# Nanobody substitutions against an 8-oxo-dGTP diphosphatase

The target is 8-oxo-dGTP diphosphatase from Acidaminobacter.

Target sequence: MKVFGTIEPHVNYIYRPGAYGLLTREDKVGIVKSPLGLFLIGGGIESGESEEDCLIREGFEEAGCALSVGDYLETVDEFVIVKGSLEAYHKRISAYRVEIMSCGHAQLESDHQLLWMDKAEAVASMYLRGQAYLIETYL

Starting nanobody, numbered sequentially along the chain: QVQLAESGGGLVQPGGSLRLSCSASGGSGKLHISGWYRQAPGKQRELVASILNARKEKTNYADSVKGRFTISRDNVEKRVYLEMNNLKPEDTAVYYCNAVTTRTQYWGQGTQVTVSS

Here is the predicted structure of the unmutated complex.
Amino acid sequence: MKVFGTIEPHVNYIYRPGAYGLLTREDKVGIVKSPLGLFLIGGGIESGESEEDCLIREGFEEAGCALSVGDYLETVDEFVIVKGSLEAYHKRISAYRVEIMSCGHAQLESDHQLLWMDKAEAVASMYLRGQAYLIETYL
Amino acid sequence: QVQLAESGGGLVQPGGSLRLSCSASGGSGKLHISGWYRQAPGKQRELVASILNARKEKTNYADSVKGRFTISRDNVEKRVYLEMNNLKPEDTAVYYCNAVTTRTQYWGQGTQVTVSS
Repeated sequence: MKVFGTIEPHVNYIYRPGAYGLLTREDKVGIVKSPLGLFLIGGGIESGESEEDCLIREGFEEAGCALSVGDYLETVDEFVIVKGSLEAYHKRISAYRVEIMSCGHAQLESDHQLLWMDKAEAVASMYLRGQAYLIETYL
Repeated sequence: QVQLAESGGGLVQPGGSLRLSCSASGGSGKLHISGWYRQAPGKQRELVASILNARKEKTNYADSVKGRFTISRDNVEKRVYLEMNNLKPEDTAVYYCNAVTTRTQYWGQGTQVTVSS
């Protein structure tokens, strides 16, 4: 399993397993803009969810879209300290191919926006290096 | 295969109320998202309301219906409801039930709602 980020001594990392989607349309990559930066659509798995359940919920919440969940691709680990915070996470990032079946649901999270970016721009701009690796490798 | 059937449409005066129902039959997969869309003549189909089938239910509404419409579901009977209150002429449309599984989505045949004095 590939590992991203620097593990700082004496930092307590909170384990965060999550599911994330590689989404394309007309040679663009679907990327979620948030206050912290740019991320793949997806997020942390909630109690009782499968990875597929998580992706469907996150598509609804972040983009107002119904996602179709395709093939599993890869799981990577990333260690991150959130900018401007004392919070540190051990993110386990499980990646899937996803497609949009429909959109037009109102977004629940008004500070999130789905963008369509060129692959190279997306790879250069991701908040998490593990997600940039996944975009570069599978798209 | 999932089949969706809408009911509860009809003619109502402005300010009135209707309750739409959608039942799902066939198929055994999980329905992750259920929703109601509408289409007025000459317009594109638009989202009205949707509900996430999760432990912590979450709902979305079109701005034009917030505070007037309520989506809910009954897990036991596999039904989804749209309670429509304070109806206006601009709510006149064919209303379609929608359900989303992991890999595909399903649509009902539609039920007509007409709001006219």

All structures and binding effects described here are model predictions, and none is an experimental finding.

## Step 1: K58R

The change is K58R, and the predicted verdict is stabilizing for binding. In CDR2, K58 packs against target E61 and forms a salt bridge with it. Arginine keeps that bridge, adds one to target E46, and lies against target R57 and F60. Its broad guanidinium group probably spans the acidic residues well enough to offset the like charge of R57. This variant becomes the current lead.

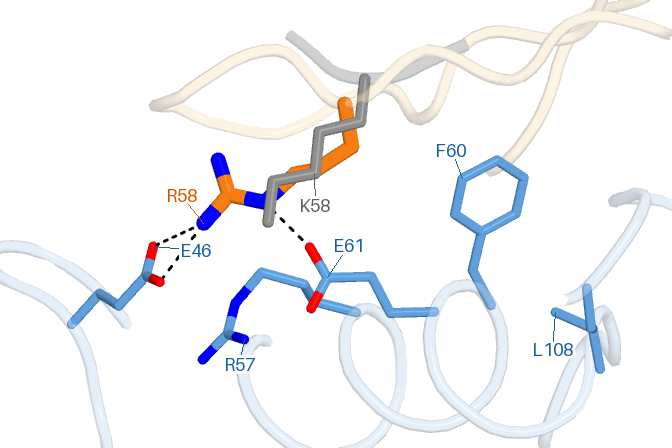
K58R beside target E46, R57, F60 and E61, with the old side chain gray, the new one orange and target residues blue. These views use one predicted model apiece and draw its polar contacts as dashes; only those that persist from model to model count as bonds in the text.

## Step 2: R103K

R103K is a predicted gain for binding. At this CDR3 position, both arginine and lysine merely graze target M101, and the positive charge is preserved. The contacts do not explain the improvement. K103 is carried forward.

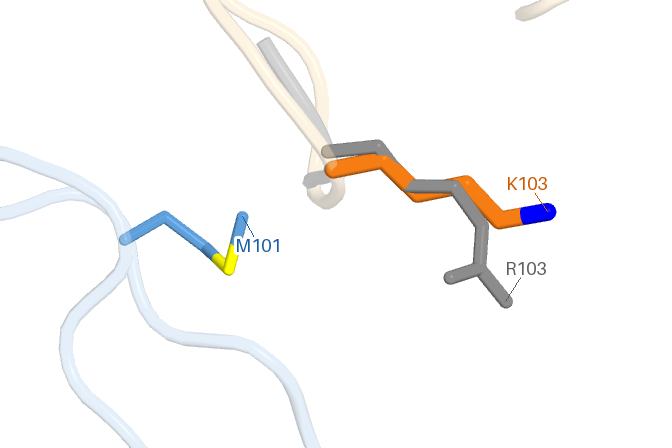
R103K near target M101.

## Step 3: I33V

With I33V, the binder's predicted affinity falls sharply. I33 in CDR1 rests against target F60, A66 and H105, whereas the valine variant has no reliable modelled pose. Valine is only one carbon smaller, which suggests that this largely nonpolar patch needs the full reach of isoleucine. I33 stays.

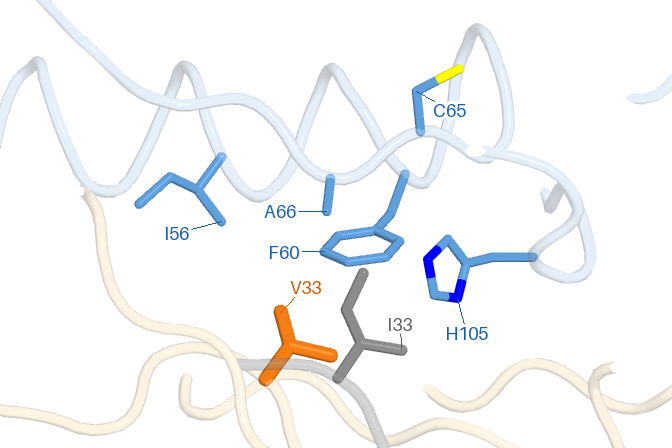
I33V with target I56, F60, A66 and H105.

## Step 4: R55G

For R55G, the computed verdict is strongly destabilizing for binding. R55 in CDR2 lies against target G48, and with glycine the binder cannot be placed with confidence. Glycine removes a positive charge facing an acidic target and makes the backbone more flexible, and either effect could matter more than the contact itself. The current lead is unchanged.

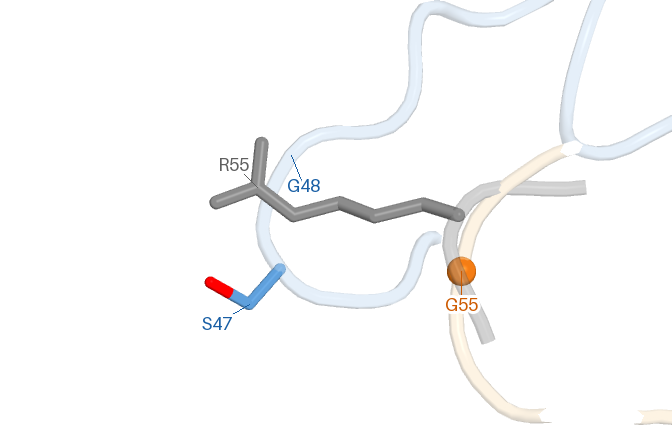
R55G next to target S47 and G48.

## Step 5: G29S, L31I and S50Y

Together, G29S, L31I and S50Y are a predicted gain for binding. CDR1 positions 29 and 31 make no persistent target contact before or after. In CDR2, S50 touches target F60 and hydrogen-bonds to the backbone of target H105. Tyrosine gives up that bond and meets F60 with an aromatic ring.

Binder H32 gains packing with target E52 and a hydrogen bond to D53, while binder I33 shifts from target A66 and H105 to I56. Framework Y37 loses its hydrogen bond to the backbone of target G104. No single substitution can be credited, and all three enter the current lead.

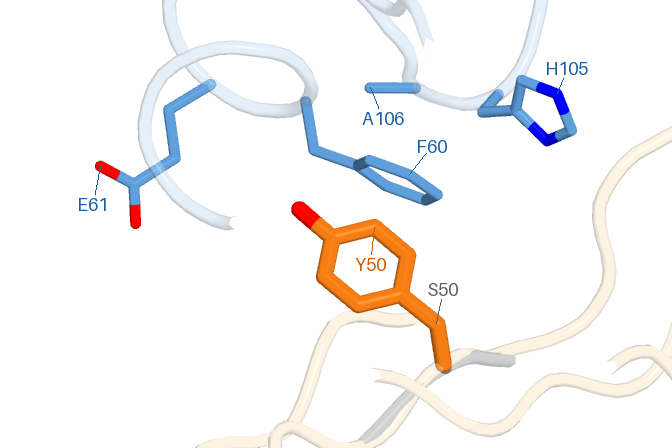
S50Y with target F60, E61, H105 and A106, the old binder laid onto the new pose.

## Step 6: Y50V

When Y50V is introduced, modelled affinity drops steeply. Valine still touches target F60, and binder R58 and N60 gain packing with target E61 and A106, respectively. However, binder H32 loses its packing with target E52, Y37 with H105, and V100 with F60. The small branched side chain appears to seat the binder differently. Y50 is retained.

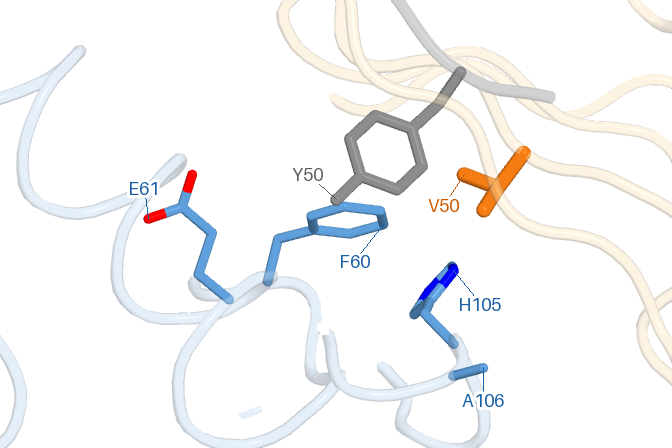
Y50V with target F60, E61, H105 and A106.

## Step 7: L52P, T102D and Q105D

The combination of L52P, T102D and Q105D is predicted to be strongly destabilizing for binding. In the current lead, L52 in CDR2 rests on target R57. In CDR3, T102 hydrogen-bonds to target E52 and pairs backbone to backbone with V69, while Q105 hydrogen-bonds to target S102.

The variant yields no dependable pose. Proline may distort CDR2, and aspartate at 102 may repel target E52, but these effects are not separated. None of the substitutions is kept.

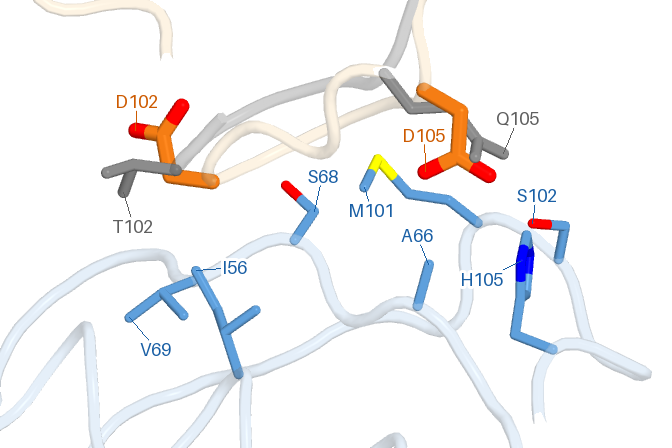
T102D and Q105D near target S68, V69, M101 and S102, the variant laid onto the earlier design's pose.

## Step 8: K30E

K30E is a large predicted loss for binding. K30 in CDR1 forms a salt bridge with D53 on the target helix, and the glutamate variant has no credible bound arrangement. Reversing the charge probably turns an attraction into a repulsion. The current lead keeps K30.

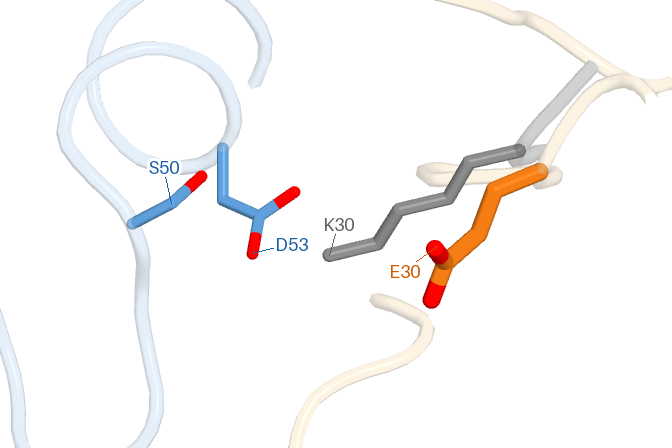
K30E near the target's S50 and D53.

## Step 9: Y50F

Under Y50F, predicted affinity falls a long way. Phenylalanine keeps the contact with target F60 and, along with binder N60, reaches target L108. Meanwhile, target E52 loses its packing with binder H32 and its hydrogen bond with binder T102. Only a hydroxyl is removed, so that group may help position the binder, although it has no evident hydrogen-bond partner on the target. Y50 remains.

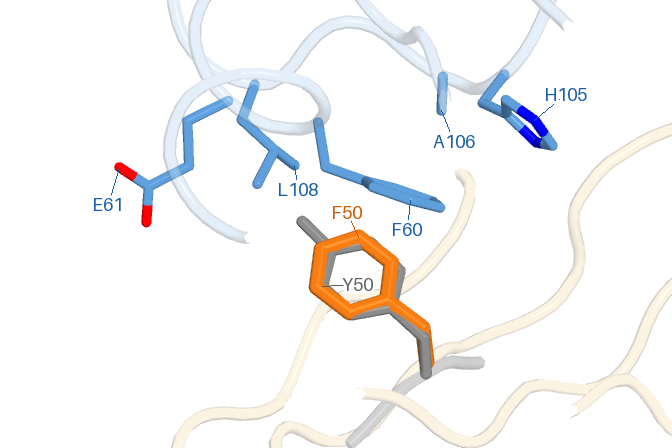
Y50F with target F60, H105, A106 and L108.

## Step 10: R58Y

The predicted verdict on R58Y is strongly destabilizing for binding. Arginine's salt bridges to target E46 and E61 give way to glancing contacts with those residues and R57. Binder T102 also loses its hydrogen bond to target E52. A neutral ring evidently cannot replace a positive charge at this acidic site, and R58 stays.

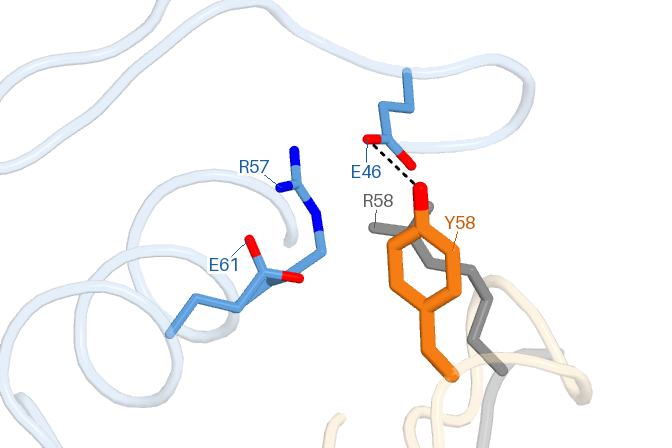
R58Y with target E46, R57 and E61.

## Step 11: Y50H

Y50H is a major loss for binding in the model. Tyrosine lies against target F60, whereas histidine leaves the complex without a well-defined pose. A smaller, more polar ring seems unable to stand in for tyrosine. The substitution is discarded.

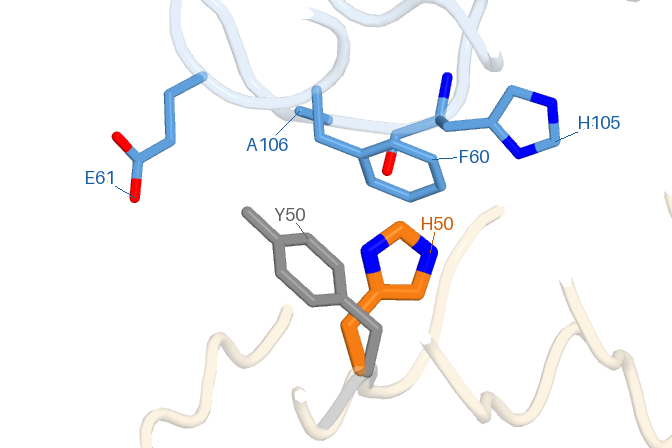
Y50H near target F60, E61, H105 and A106, the variant laid onto the earlier design's pose.

## Step 12: Y50L

With Y50L in the binder, expected affinity falls sharply. Leucine could in principle make a nonpolar contact with target F60, as tyrosine does, yet no reliable pose emerges. Taken with the valine and phenylalanine results, this suggests that hydrophobicity alone is insufficient here. The current lead stands.

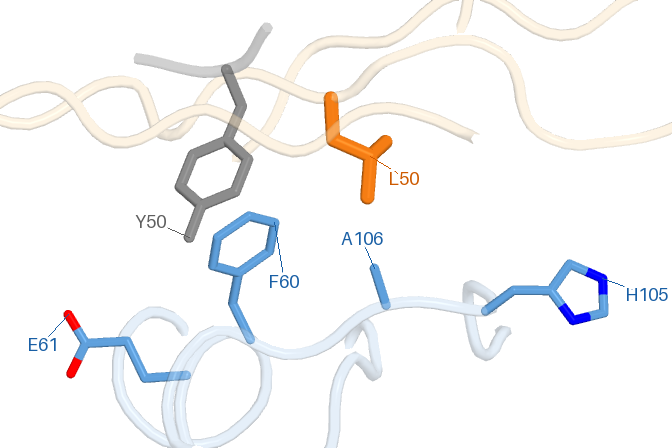
Y50L with target F60, E61, H105 and A106.

## Step 13: H32N

The H32N substitution is computed to be stabilizing for binding. H32 in CDR1 packs against target E52, D53 and I56 and hydrogen-bonds to D53. Asparagine keeps that bond and the I56 contact but sheds the other packing, and binder T102 now also reaches I56. The compact amide may supply the useful polar contact while letting CDR3 settle against the helix. N32 joins the current lead.

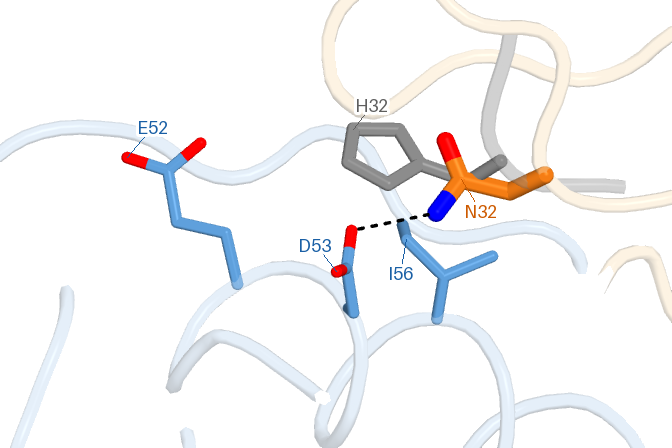
H32N beside target E52, D53 and I56.

## Step 14: V100G, T101L and T104I

As a set, V100G, T101L and T104I are a large predicted loss for binding. In CDR3, V100 sits against target F60 and A66. T101 only brushes target I56, L67 and M101, and T104 only brushes M101. The variant cannot be positioned reliably. Losing the valine's nonpolar packing is a plausible cause, though the bulkier residues at 101 and 104 could contribute. All three substitutions are dropped.

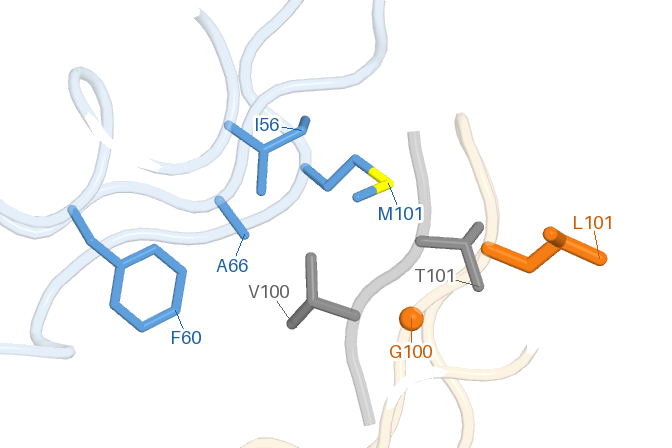
V100G and T101L near target I56, F60, A66 and M101, the variant laid onto the earlier design's pose.

## Step 15: Y50F, L52Y and T101N

When the binder carries Y50F, L52Y and T101N, its predicted affinity drops heavily. Position 50 keeps target F60 but trades H105 for L108. Y52 rests on target R57 as leucine does, and N101 remains peripheral. Binder R55 loses a hydrogen bond to target S47. Y50F alone is strongly unfavorable in step 9 and could account for the result, leaving the other substitutions hard to judge. None is adopted.

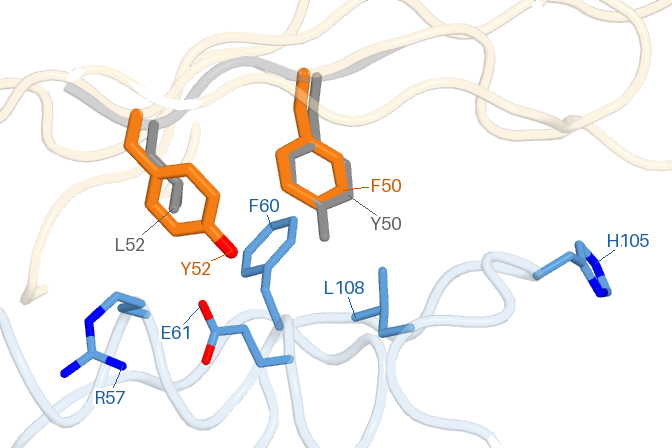
Y50F and L52Y with target R57, F60, H105 and L108.

## Step 16: L52I, T102H and T104V

For L52I, T102H and T104V together, the predicted verdict is destabilizing for binding. I52 keeps target R57 and adds E61, while V104 makes only the same faint contact with target M101. H102 preserves the backbone pairing with target V69 and packs against E52, I56 and V69, but lacks threonine's hydrogen bond to E52.

Binder K30 and R58 gain packing with target D53 and L108, and Y50 gains a hydrogen bond to the backbone of target A106. The lost E52 bond may outweigh these additions, though it is not tested alone. The current lead is retained.

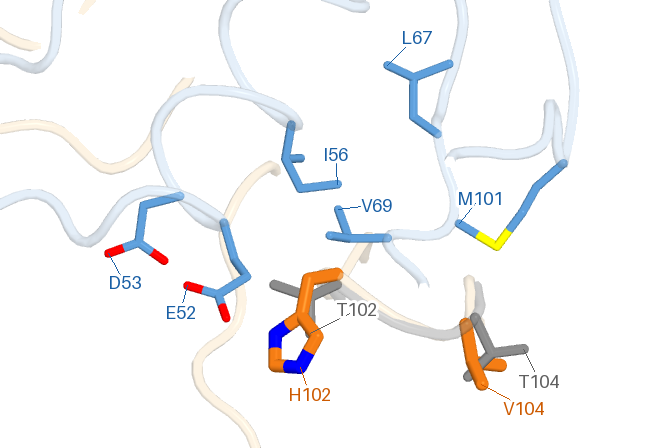
T102H and T104V near target E52, I56, V69 and M101.

## Step 17: R55K

R55K is predicted to be roughly binding-neutral. Arginine hydrogen-bonds to target S47, while lysine makes no lasting contact, so that bond appears dispensable. The contrast with R55G suggests that positive charge or a less flexible backbone is what matters. With no clear gain, R55 stays.

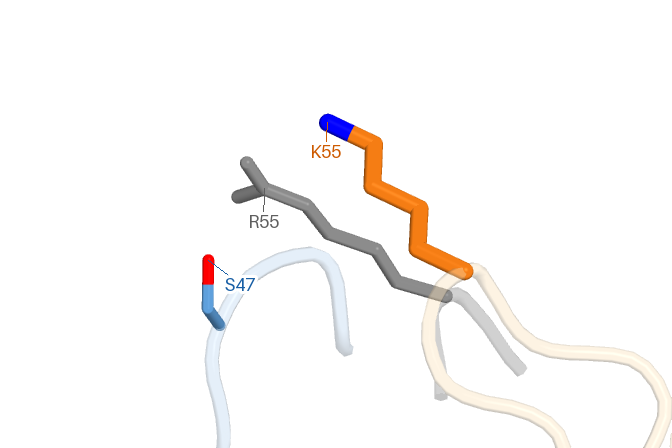
R55K near target S47.

## Step 18: V100P

With V100P, modelled affinity falls steeply. Valine contacts target F60 and A66, whereas the proline variant has no trustworthy pose. Proline is also nonpolar, but it lacks a backbone NH and constrains the chain, which may disturb both this packing and the path of CDR3. V100 is kept.

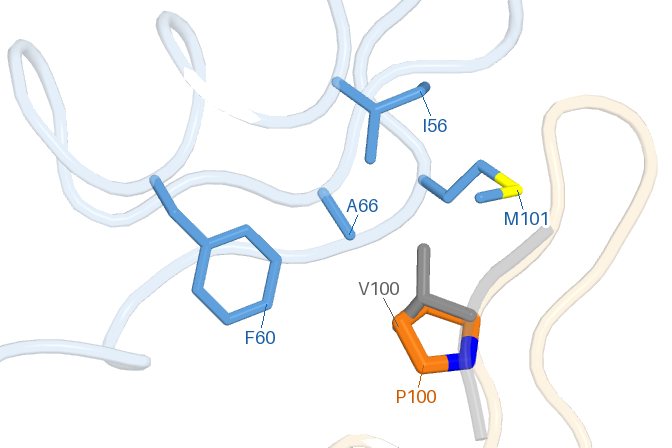
V100P near target I56, F60, A66 and M101, the variant laid onto the earlier design's pose.

## Final design

The best design overall is the lead from step 13, carrying G29S, L31I, H32N, S50Y, K58R and R103K. Its predicted binding is far better than that of the starting design, and its interface is modelled with confidence.

Final sequence: QVQLAESGGGLVQPGGSLRLSCSASGGSSKINISGWYRQAPGKQRELVAYILNARKERTNYADSVKGRFTISRDNVEKRVYLEMNNLKPEDTAVYYCNAVTTKTQYWGQGTQVTVSS

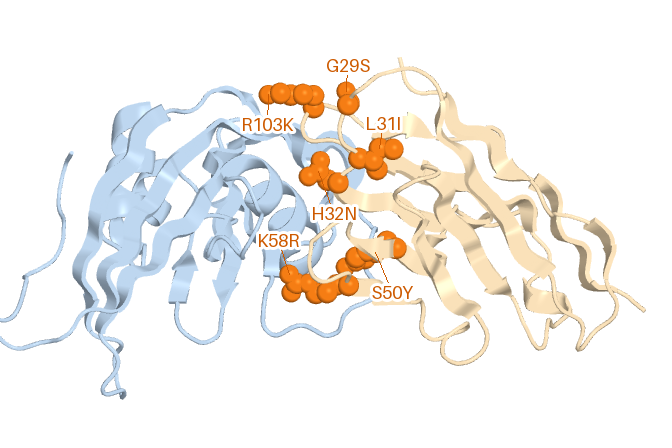
The final complex, with the target pale blue, the binder pale orange and side chains that differ from the start as orange spheres.

## What the target favors

The predictions favor a nonpolar core around target I56, F60 and A66, supplied by binder I33, V100 and Y50. Position 50 is selective, with tyrosine preferred over phenylalanine, histidine, leucine and valine. Binder Y37 and L47 cover the adjoining target loop at H105, and L52 rests on target R57.

Around this core, the models favor partners for the target's acidic residues: lysine at 30 and asparagine at 32 for D53, arginine at 58 for E46 and E61, and threonine at 102 for E52. Binder T102 and K103 also hydrogen-bond to the target strand at S68 and V69, and Q105 to target S102. Lysine is preferred over arginine at 103 for reasons that remain unclear, while either serves at 55.

The predictions argue against an acidic residue at 30, loss of the charge at 58, shortening I33, glycine at 55 and proline at 100. They also caution against judging a design by its added contacts, since several variants gain new ones while their predicted binding weakens.